# Nanobody design review: a Planctomycetota DCD domain-containing protein

The target is a DCD domain-containing protein from Planctomycetota: MTSQTFIFECSSSTYLDCVEKNLFGSNKPWPLEIKTGDYLLLHHYEIGGLLGLWQATSNGGKNLVPKVWGGKFPYQVKVKLVIPKVTDVPKSVLKKLGIDAAIGRFDNCVDEDTAEDLIRSLLGAAS

The starting nanobody (VHH), numbered sequentially along the chain, is: EVQLVESGGGLVQAGGSLRLSCVASGITLSDHFIAWYRQPPGNERDWVATIYSNRTLYADSVKGRFTVSRDNAKNTLYLQMNSLEPEDTATYYCWDLLRNIWGQGTLVTVSS

The two are predicted to dock like this:
């Protein structure tokens, strides 16, 4: 049974709450498809890094923690950190997806091959 | 055990300068996403600056006045603060992003 891999974007203004509240959010409803146990990636679009491998601890839902981020990201999922490593997005993945290495944003999820490449990169990163 | 220890805070006159240090143990700073935050009296923590690898980001309120640097040999992160203003008064923390580890903080007071 393969888990789907979703990728969330964060910035310096939003990341602290992600970690402190163990919560990822989006302004679009795609997180409602996330189920407990799904793997999640977090990308910091301002500095260009992948910030750990995470896993959903809830199904996706609306306003699981109300008013976080001023209510701007109501489609949410509870999370836990699985691999506490940071890495750059591999240049091959950025080129494949047409994403600017420094400030590019991912779509809401990645295909299985891309997810495997990103996860492999995290596993090879120094802790 | 991972620890972050800030130092270098103190009382300084407006327009002055101060350099804060964050000494890490249990991790190698060059491999980590590390940030400076500050908490003004009676307020929430505000993001100041981030360093990852050789890339840095700054909050708009400190751009051009504050500079982050890292000394890998000493496993120490620095925050150079120039042209200090009274609104820079806060307790300054360094923070290891993925381990969610904060230092104890160092108080900076800027008097007018």
């Amino acid at each position: 049974m393969t888990s789907q891999t979703f990728i969330f974007e964060c910035s310096s203004s939003t990341y602290l709450d992600c970690v402190e509240k163990n919560l990822f959010g989006s302004n679009k409803p795609w997180p409602l498809e996330i189920k407990t146990g799904d793997y999640l990636l977090l990308h910091h679009y301002e500095i260009g890094g992948l910030l750990g491998l995470w896993q959903a601890t809830s199904n996706g839902g609306k306003n699981l923690v109300p008013k976080v981020w001023g209510g701007k990201f109501p489609y949410q999922v509870k999370v836990k950190l699985v691999i506490p490593k940071v890495t750059d997005v591999p240049k091959s993945v950025l080129k494949k997806l047409g994403i600017d290495a420094a400030i590019g944003r991912f779509d809401n999820c990645v295909d299985e091959d891309t997810a495997e490449d990103l996860i492999r990169s995290l596993l090879g990163a120094a802790s | 055990e991972v620890q972050l220890v800030e130092s270098g805070g103190g009382l300084v006159q407006a327009g002055g300068s101060l350099r804060l240090s964050c000494v890490a143990s249990g991790i190698t700073l060059s491999d980590h996403f590390i940030a400076w935050y500050r908490q003004p009296p009676g307020n929430e923590r505000d993001w100041v600056a981030t360093i990852y690898s050789n890339r840095t980001l700054y909050a708009d309120s400190v751009k051009g006045r504050f500079t982050v640097s890292r000394d890998n040999a000493k496993n120490t992160l620095y925050l150079q603060m120039n042209s200090l203003e009274p609104e820079d008064t806060a307790t300054y923390y360094c923070w290891d992003l993925l381990r969610n580890i904060w230092g104890q903080g160092t108080l900076v007071t800027v008097s007018s």

All structures and outcomes here come from computational prediction rather than measurement.

## Step 1: T50→I and Y52→W

When T50→I and Y52→W are introduced into the starting design, predicted binding declines. Both positions lie in CDR2. T50 only grazes target S12 and I47, while Y52 rests on target V86 and hydrogen bonds to the backbone of D88. Each replacement removes a hydroxyl and adds bulk, but the variant cannot be placed reliably, so the cause is unclear. The starting sequence remains the working design.

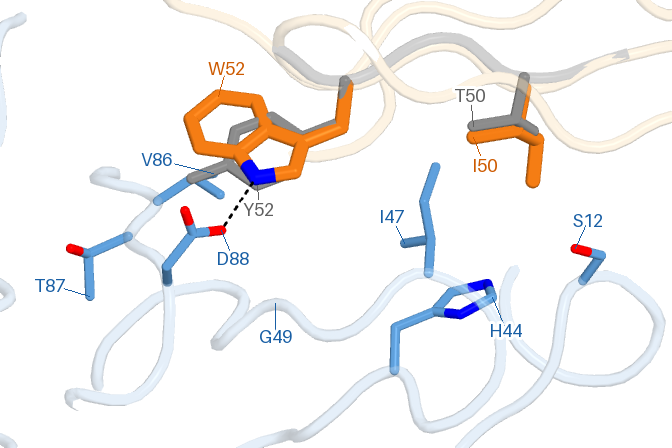
Y52→W and T50→I, with old side chains in gray, new ones in orange and target residues, including S12, I47, V86 and D88, in blue. Dashes in these pictures mark polar contacts in a single prediction; some don't hold up in repeat predictions, and the text doesn't count them.

## Step 2: R55→S and L57→F

The outcome of R55→S with L57→F, both in CDR2, is a large loss in predicted engagement. R55 lies against target I47, hydrogen bonds to its backbone and forms a salt bridge with target D88. L57 contacts target E46 and I47. Serine lacks arginine's reach and charge, but no dependable complex emerges to show what changes. Neither replacement is kept.

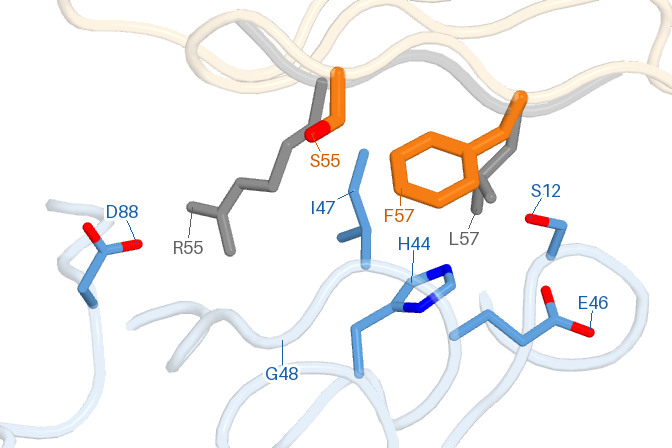
L57→F and R55→S, laid onto the earlier design's pose, near target E46, I47 and D88.

## Step 3: L57→F

L57→F alone severely compromises predicted affinity and is dropped. The binding mode is again uncertain, though a rigid ring may fit poorly where leucine meets target E46 and I47. Since this replacement is enough for a large loss, step 2 says little about R55→S.

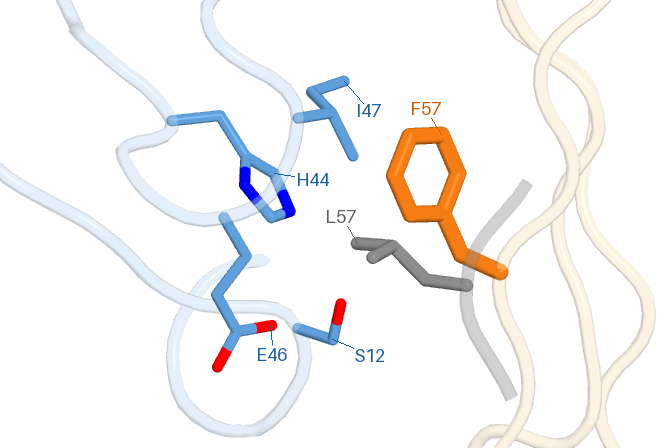
L57→F beside target S12, H44, E46 and I47.

## Step 4: F33→Y and R55→K

This step pairs F33→Y with R55→K. Predicted affinity: much worse. In CDR1, F33 sits against target H44, I47 and L51. Tyrosine would bring a hydroxyl to that largely nonpolar patch, and lysine may not span target I47 and D88 as arginine does. Either could matter, but the variant has no trustworthy placement, and the working design stands.

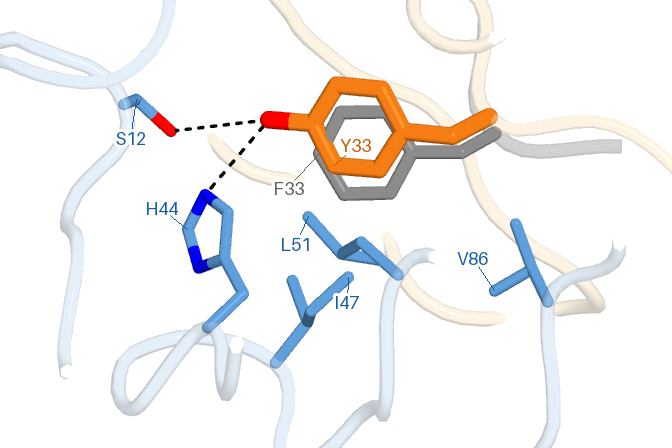
F33→Y among target H44, I47, L51 and V86.

## Step 5: D31→S and R55→N

The modelled affinity of the D31→S, R55→N variant comes out far behind the working design. D31, in CDR1, only brushes target A126 and S127. Asparagine at 55 gives up the charge that pairs with target D88, but with both changes made together and no reliable complex, the loss cannot be assigned. Both are discarded.

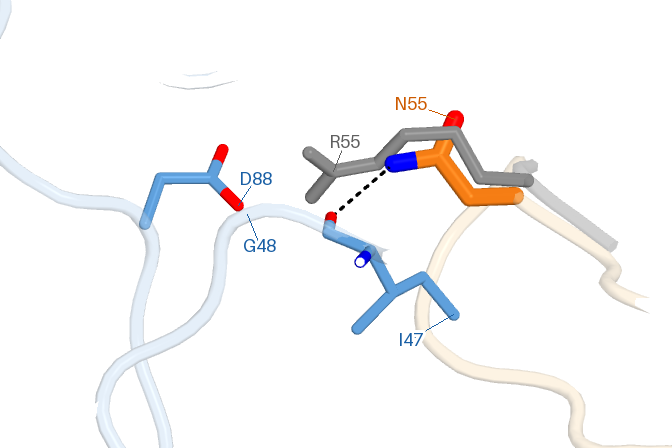
R55→N near target I47, G48 and D88.

## Step 6: Y52→W and L57→N

When Y52→W and L57→N enter the working design, predicted binding improves. The larger ring of W52 extends from target V86 across T87 and D88, and hydrogen bonds to D88. N57 keeps leucine's contact with target I47 and adds hydrogen bonds to S12 and E46, suggesting that a small amide suits this partly polar loop surface.

Elsewhere, binder F33 reaches target V86, and binder T50 bonds to target S12 and settles against I47, while binder L97 leaves target L51. Y52→W was also part of the loss in step 1, so its companion seems to matter. Both replacements carry forward, with credit shared.

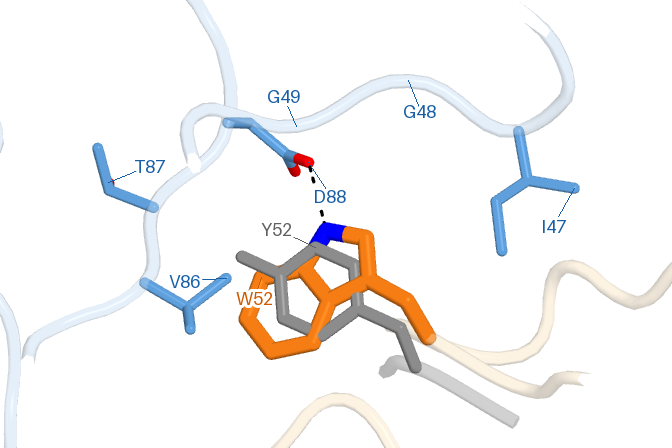
Y52→W alongside target V86, T87 and D88.

## Step 7: T50→I and L97→S

The outcome of T50→I with L97→S is a large improvement in predicted engagement. I50 trades threonine's hydrogen bond to target S12 for packing against it, and still touches I47. In CDR3, S97 lies against target Y15 and hydrogen bonds to it, where L97 bonded through its backbone. Framework W47 gains contact with target S13.

A more hydrophobic residue at 50 and a smaller one at 97 may let the surfaces fit more closely, though neither is isolated. Both are kept. The working design now contains the very pair that lost in step 1, with different residues at 57 and 97.

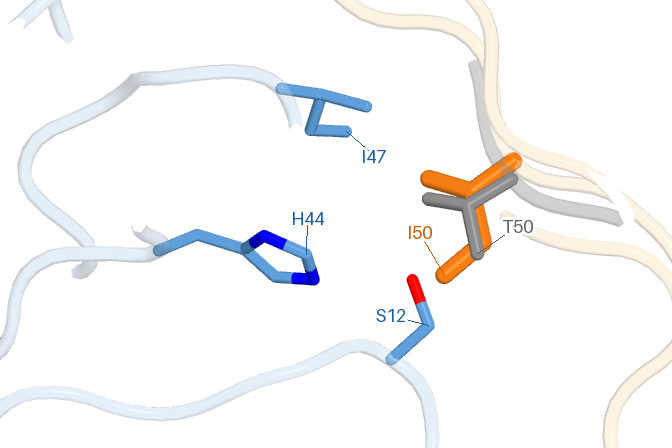
T50→I next to target S12, H44 and I47.

## Step 8: S53→F and N57→Y

Together, S53→F and N57→Y sharply compromise predicted affinity. S53, in CDR2, hardly meets target D88, whereas N57 hydrogen bonds to target S12 and lies against E46 and I47. No convincing complex results. The loss echoes L57→F and suggests that position 57 tolerates aromatic rings poorly, although F53 may contribute. Neither carries forward.

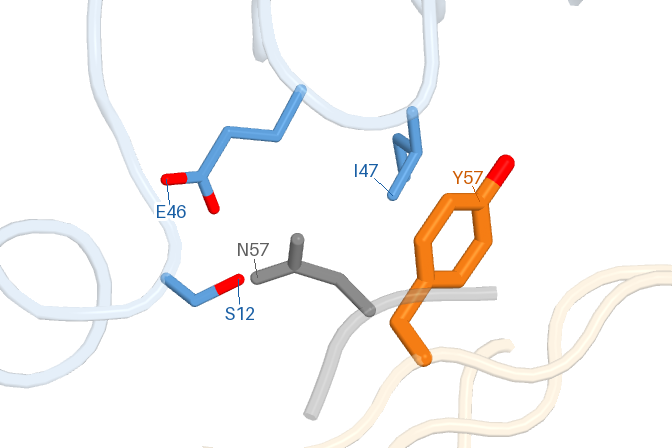
N57→Y beside target S12, E46 and I47.

## Step 9: F33→V

This step makes the single replacement F33→V. Predicted affinity: improved. F33 touches target Y15, H44, I47, L51 and V86, and valine retains only V86. Meanwhile, binder I50 loses target S12 and gains Y15. The reduced contact does not explain the gain by itself, but a compact side chain may relieve crowding and let its neighbors settle. V33 joins the working design.

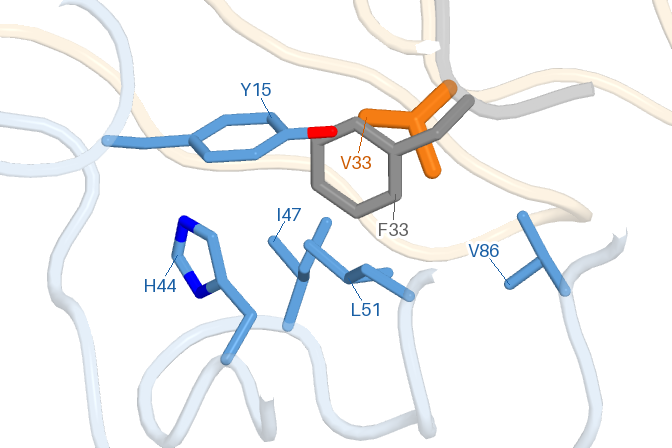
F33→V among target Y15, H44, I47, L51 and V86.

## Step 10: N57→D

The computed affinity of the N57→D variant comes out far behind the working design. Aspartate keeps the hydrogen bond to target S12 but loses the one to E46, placing a negative charge beside that glutamate. Because the two binder side chains are almost the same size, repulsion is the likely cause. Binder L98 also loses target L81, and framework W102 loses its hydrogen bond to target E20. N57 stays.

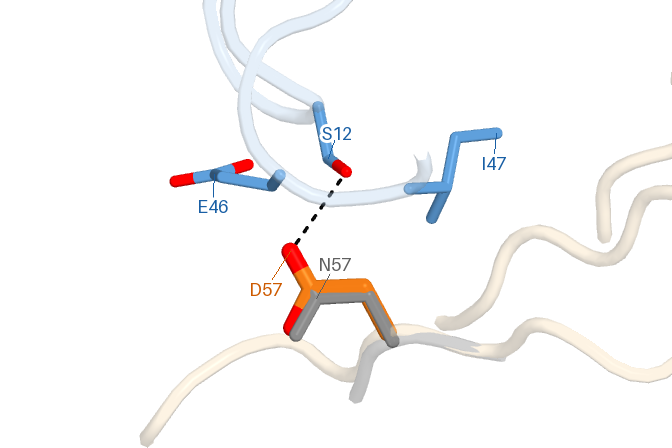
N57→D near target S12, E46 and I47.

## Step 11: R55→N

When R55→N is introduced alone, predicted binding holds about steady. Asparagine gives up the salt bridge to target D88 but preserves both the packing against target I47 and the hydrogen bond to its backbone. Binder D31 and H32 pick up target A126 and S127, respectively.

The salt bridge therefore looks dispensable here, perhaps offset by those CDR1 contacts. The large loss in step 5 involved an earlier background as well as D31→S. With no clear gain, the working design keeps R55.

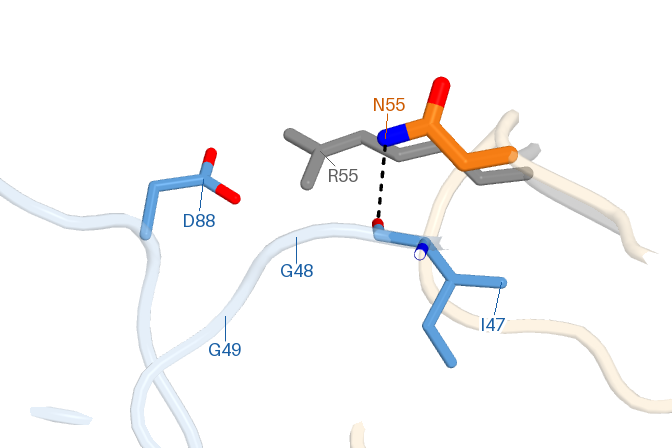
R55→N alongside target I47, G48, G49 and D88.

## Step 12: V33→I and R55→K

The outcome of V33→I with R55→K is a loss in predicted engagement. I33 holds target V86 and adds L51. K55 still touches target I47 but makes neither the backbone hydrogen bond nor the salt bridge to D88. Read with step 11, this suggests that the backbone bond matters more than positive charge, although extra bulk at 33 could also be responsible. The pair is set aside.

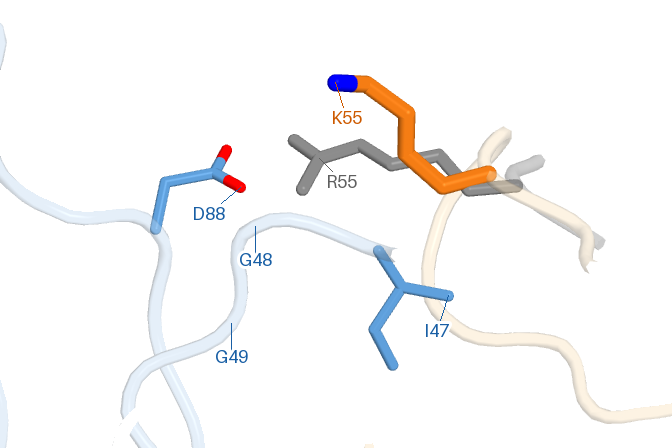
R55→K near target I47, G48, G49 and D88.

## Step 13: V33→L and W52→F

V33→L combined with W52→F compromises predicted affinity. L33 reaches target Y15 and L51 instead of V86. F52 retains target V86 and T87 but no longer covers G48, G49 or D88, as the broader tryptophan does. Binder I50, N57 and L98 also lose packing against target Y15, E46 and L51, respectively. A smaller ring, a longer residue at 33, or both may loosen the fit. V33 and W52 remain.

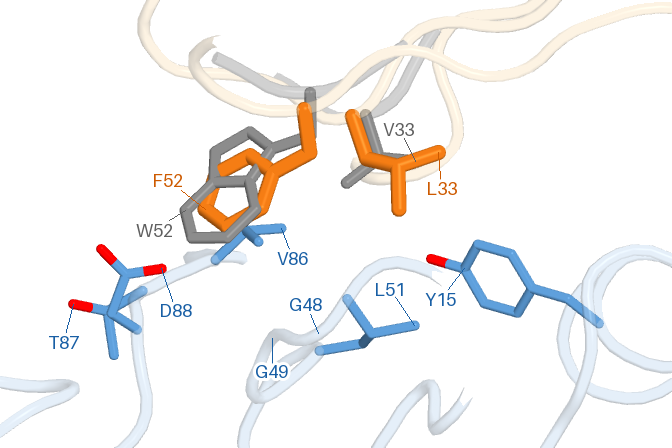
W52→F and V33→L with target Y15, G48, G49, L51, V86 and D88.

## Step 14: V33→M and L98→Y

This step combines V33→M and L98→Y. Predicted affinity: much worse. M33 meets target Y15, H44, I47 and L51, much as phenylalanine did. In CDR3, L98 fits against nonpolar target L51, L81 and P84, whereas tyrosine touches only P84 and K85.

Binder W52 gains a hydrogen bond to target D88 but loses packing there and at G49. Binder I50 again loses target Y15, hinting that long residues at 33 compete with it. Vacating leucine's hydrophobic patch probably also costs, and neither replacement is kept.

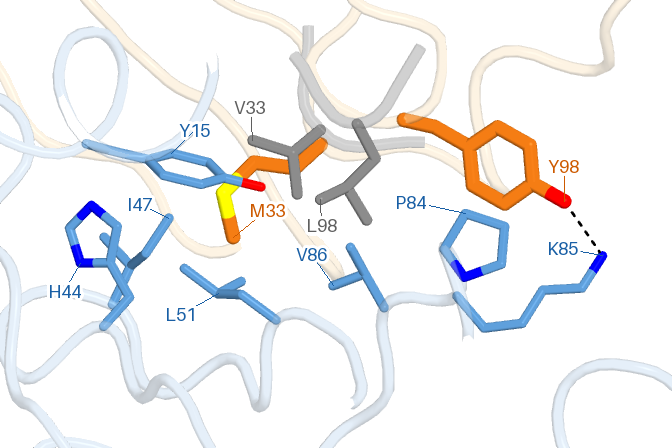
L98→Y and V33→M with target Y15, H44, L51, P84 and K85.

## Step 15: S97→N and N100→Y

The predicted affinity of the S97→N, N100→Y variant comes out far behind the working design. The local CDR3 contacts do not explain this: N97 keeps serine's interactions with target Y15, and Y100 retains target V19 while adding E20. However, binder L98 loses target L51, and binder W102 loses its hydrogen bond to target E20, so the larger side chains may displace their neighbors. The working design is unchanged.

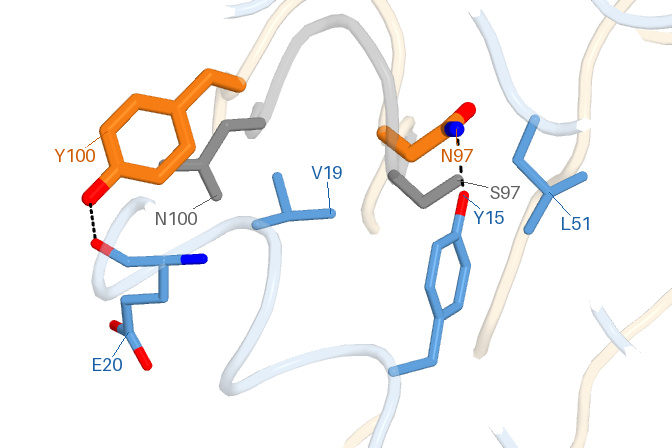
S97→N and N100→Y beside target Y15, V19, E20 and L51.

## Step 16: R99→D and N100→R

When R99→D and N100→R are introduced into CDR3, predicted binding stays roughly level. R99 only skims target P84, and D99 has no consistent partner, which may be why the charge reversal is tolerated. R100 preserves contact with target V19 and adds hydrogen bonds to its backbone and to N22. These bring the pair no net advantage, and it is not carried forward.

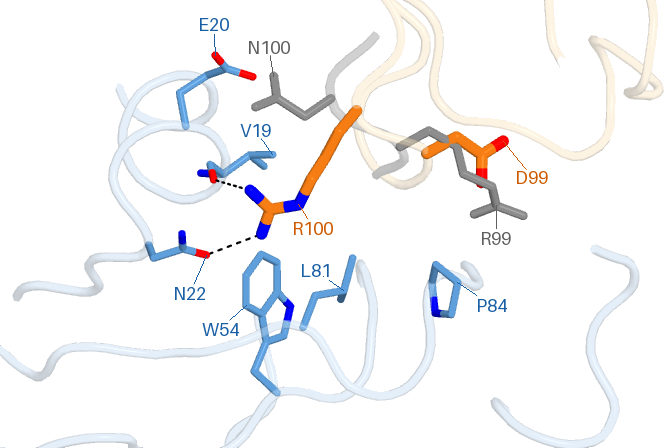
N100→R and R99→D near target V19, N22 and P84.

## The final design

The best design is the one from step 9, which carries F33→V, T50→I, Y52→W, L57→N and L97→S. It is predicted to bind far better than the start, with a confidently modelled interface.

Its sequence is: EVQLVESGGGLVQAGGSLRLSCVASGITLSDHVIAWYRQPPGNERDWVAIIWSNRTNYADSVKGRFTVSRDNAKNTLYLQMNSLEPEDTATYYCWDSLRNIWGQGTLVTVSS

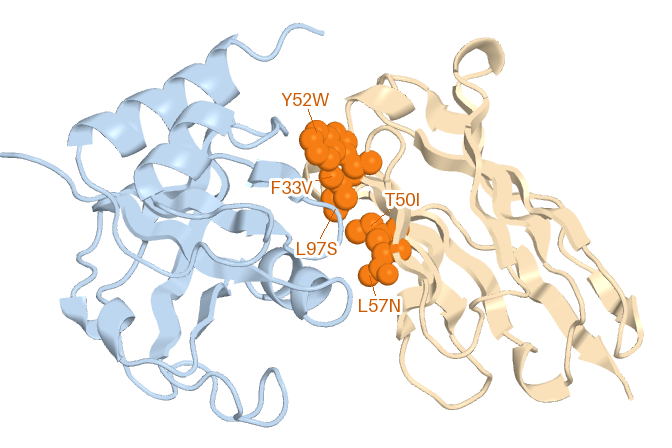
The whole final complex, with the target in pale blue, the binder in pale orange and side chains that differ from the start as orange spheres.

## What this target wants from a binder

The predictions favor hydrophobic cover over the target helix bearing Y15, L16 and V19. Binder Y37, W95 and W102 supply much of it, and W47 covers nearby target S12 and S13, though none of these was varied. Binder I50 and the small, polar S97 both meet target Y15 and are favored as a pair. Binder L98 provides an aliphatic side chain for target L51, L81 and P84.

In CDR2, the predictions favor a broad tryptophan at 52, spanning target G48, G49 and V86 to D88, and a neutral amide at 57 that bonds to target S12 and E46. Position 55 appears to need a hydrogen bond to the backbone of target I47, which arginine or asparagine supplies in the final background. In CDR1, compact valine is preferred at 33, even though phenylalanine touches more of the target.

The clearest things to avoid are an aromatic ring or a negative charge at binder position 57. Paired replacements also argue, less firmly, against other large residues at 33, phenylalanine at 52, lysine at 55, tyrosine at 98, and N97 together with Y100. Binder positions 99 and 100 accept aspartate and arginine together, with no predicted gain.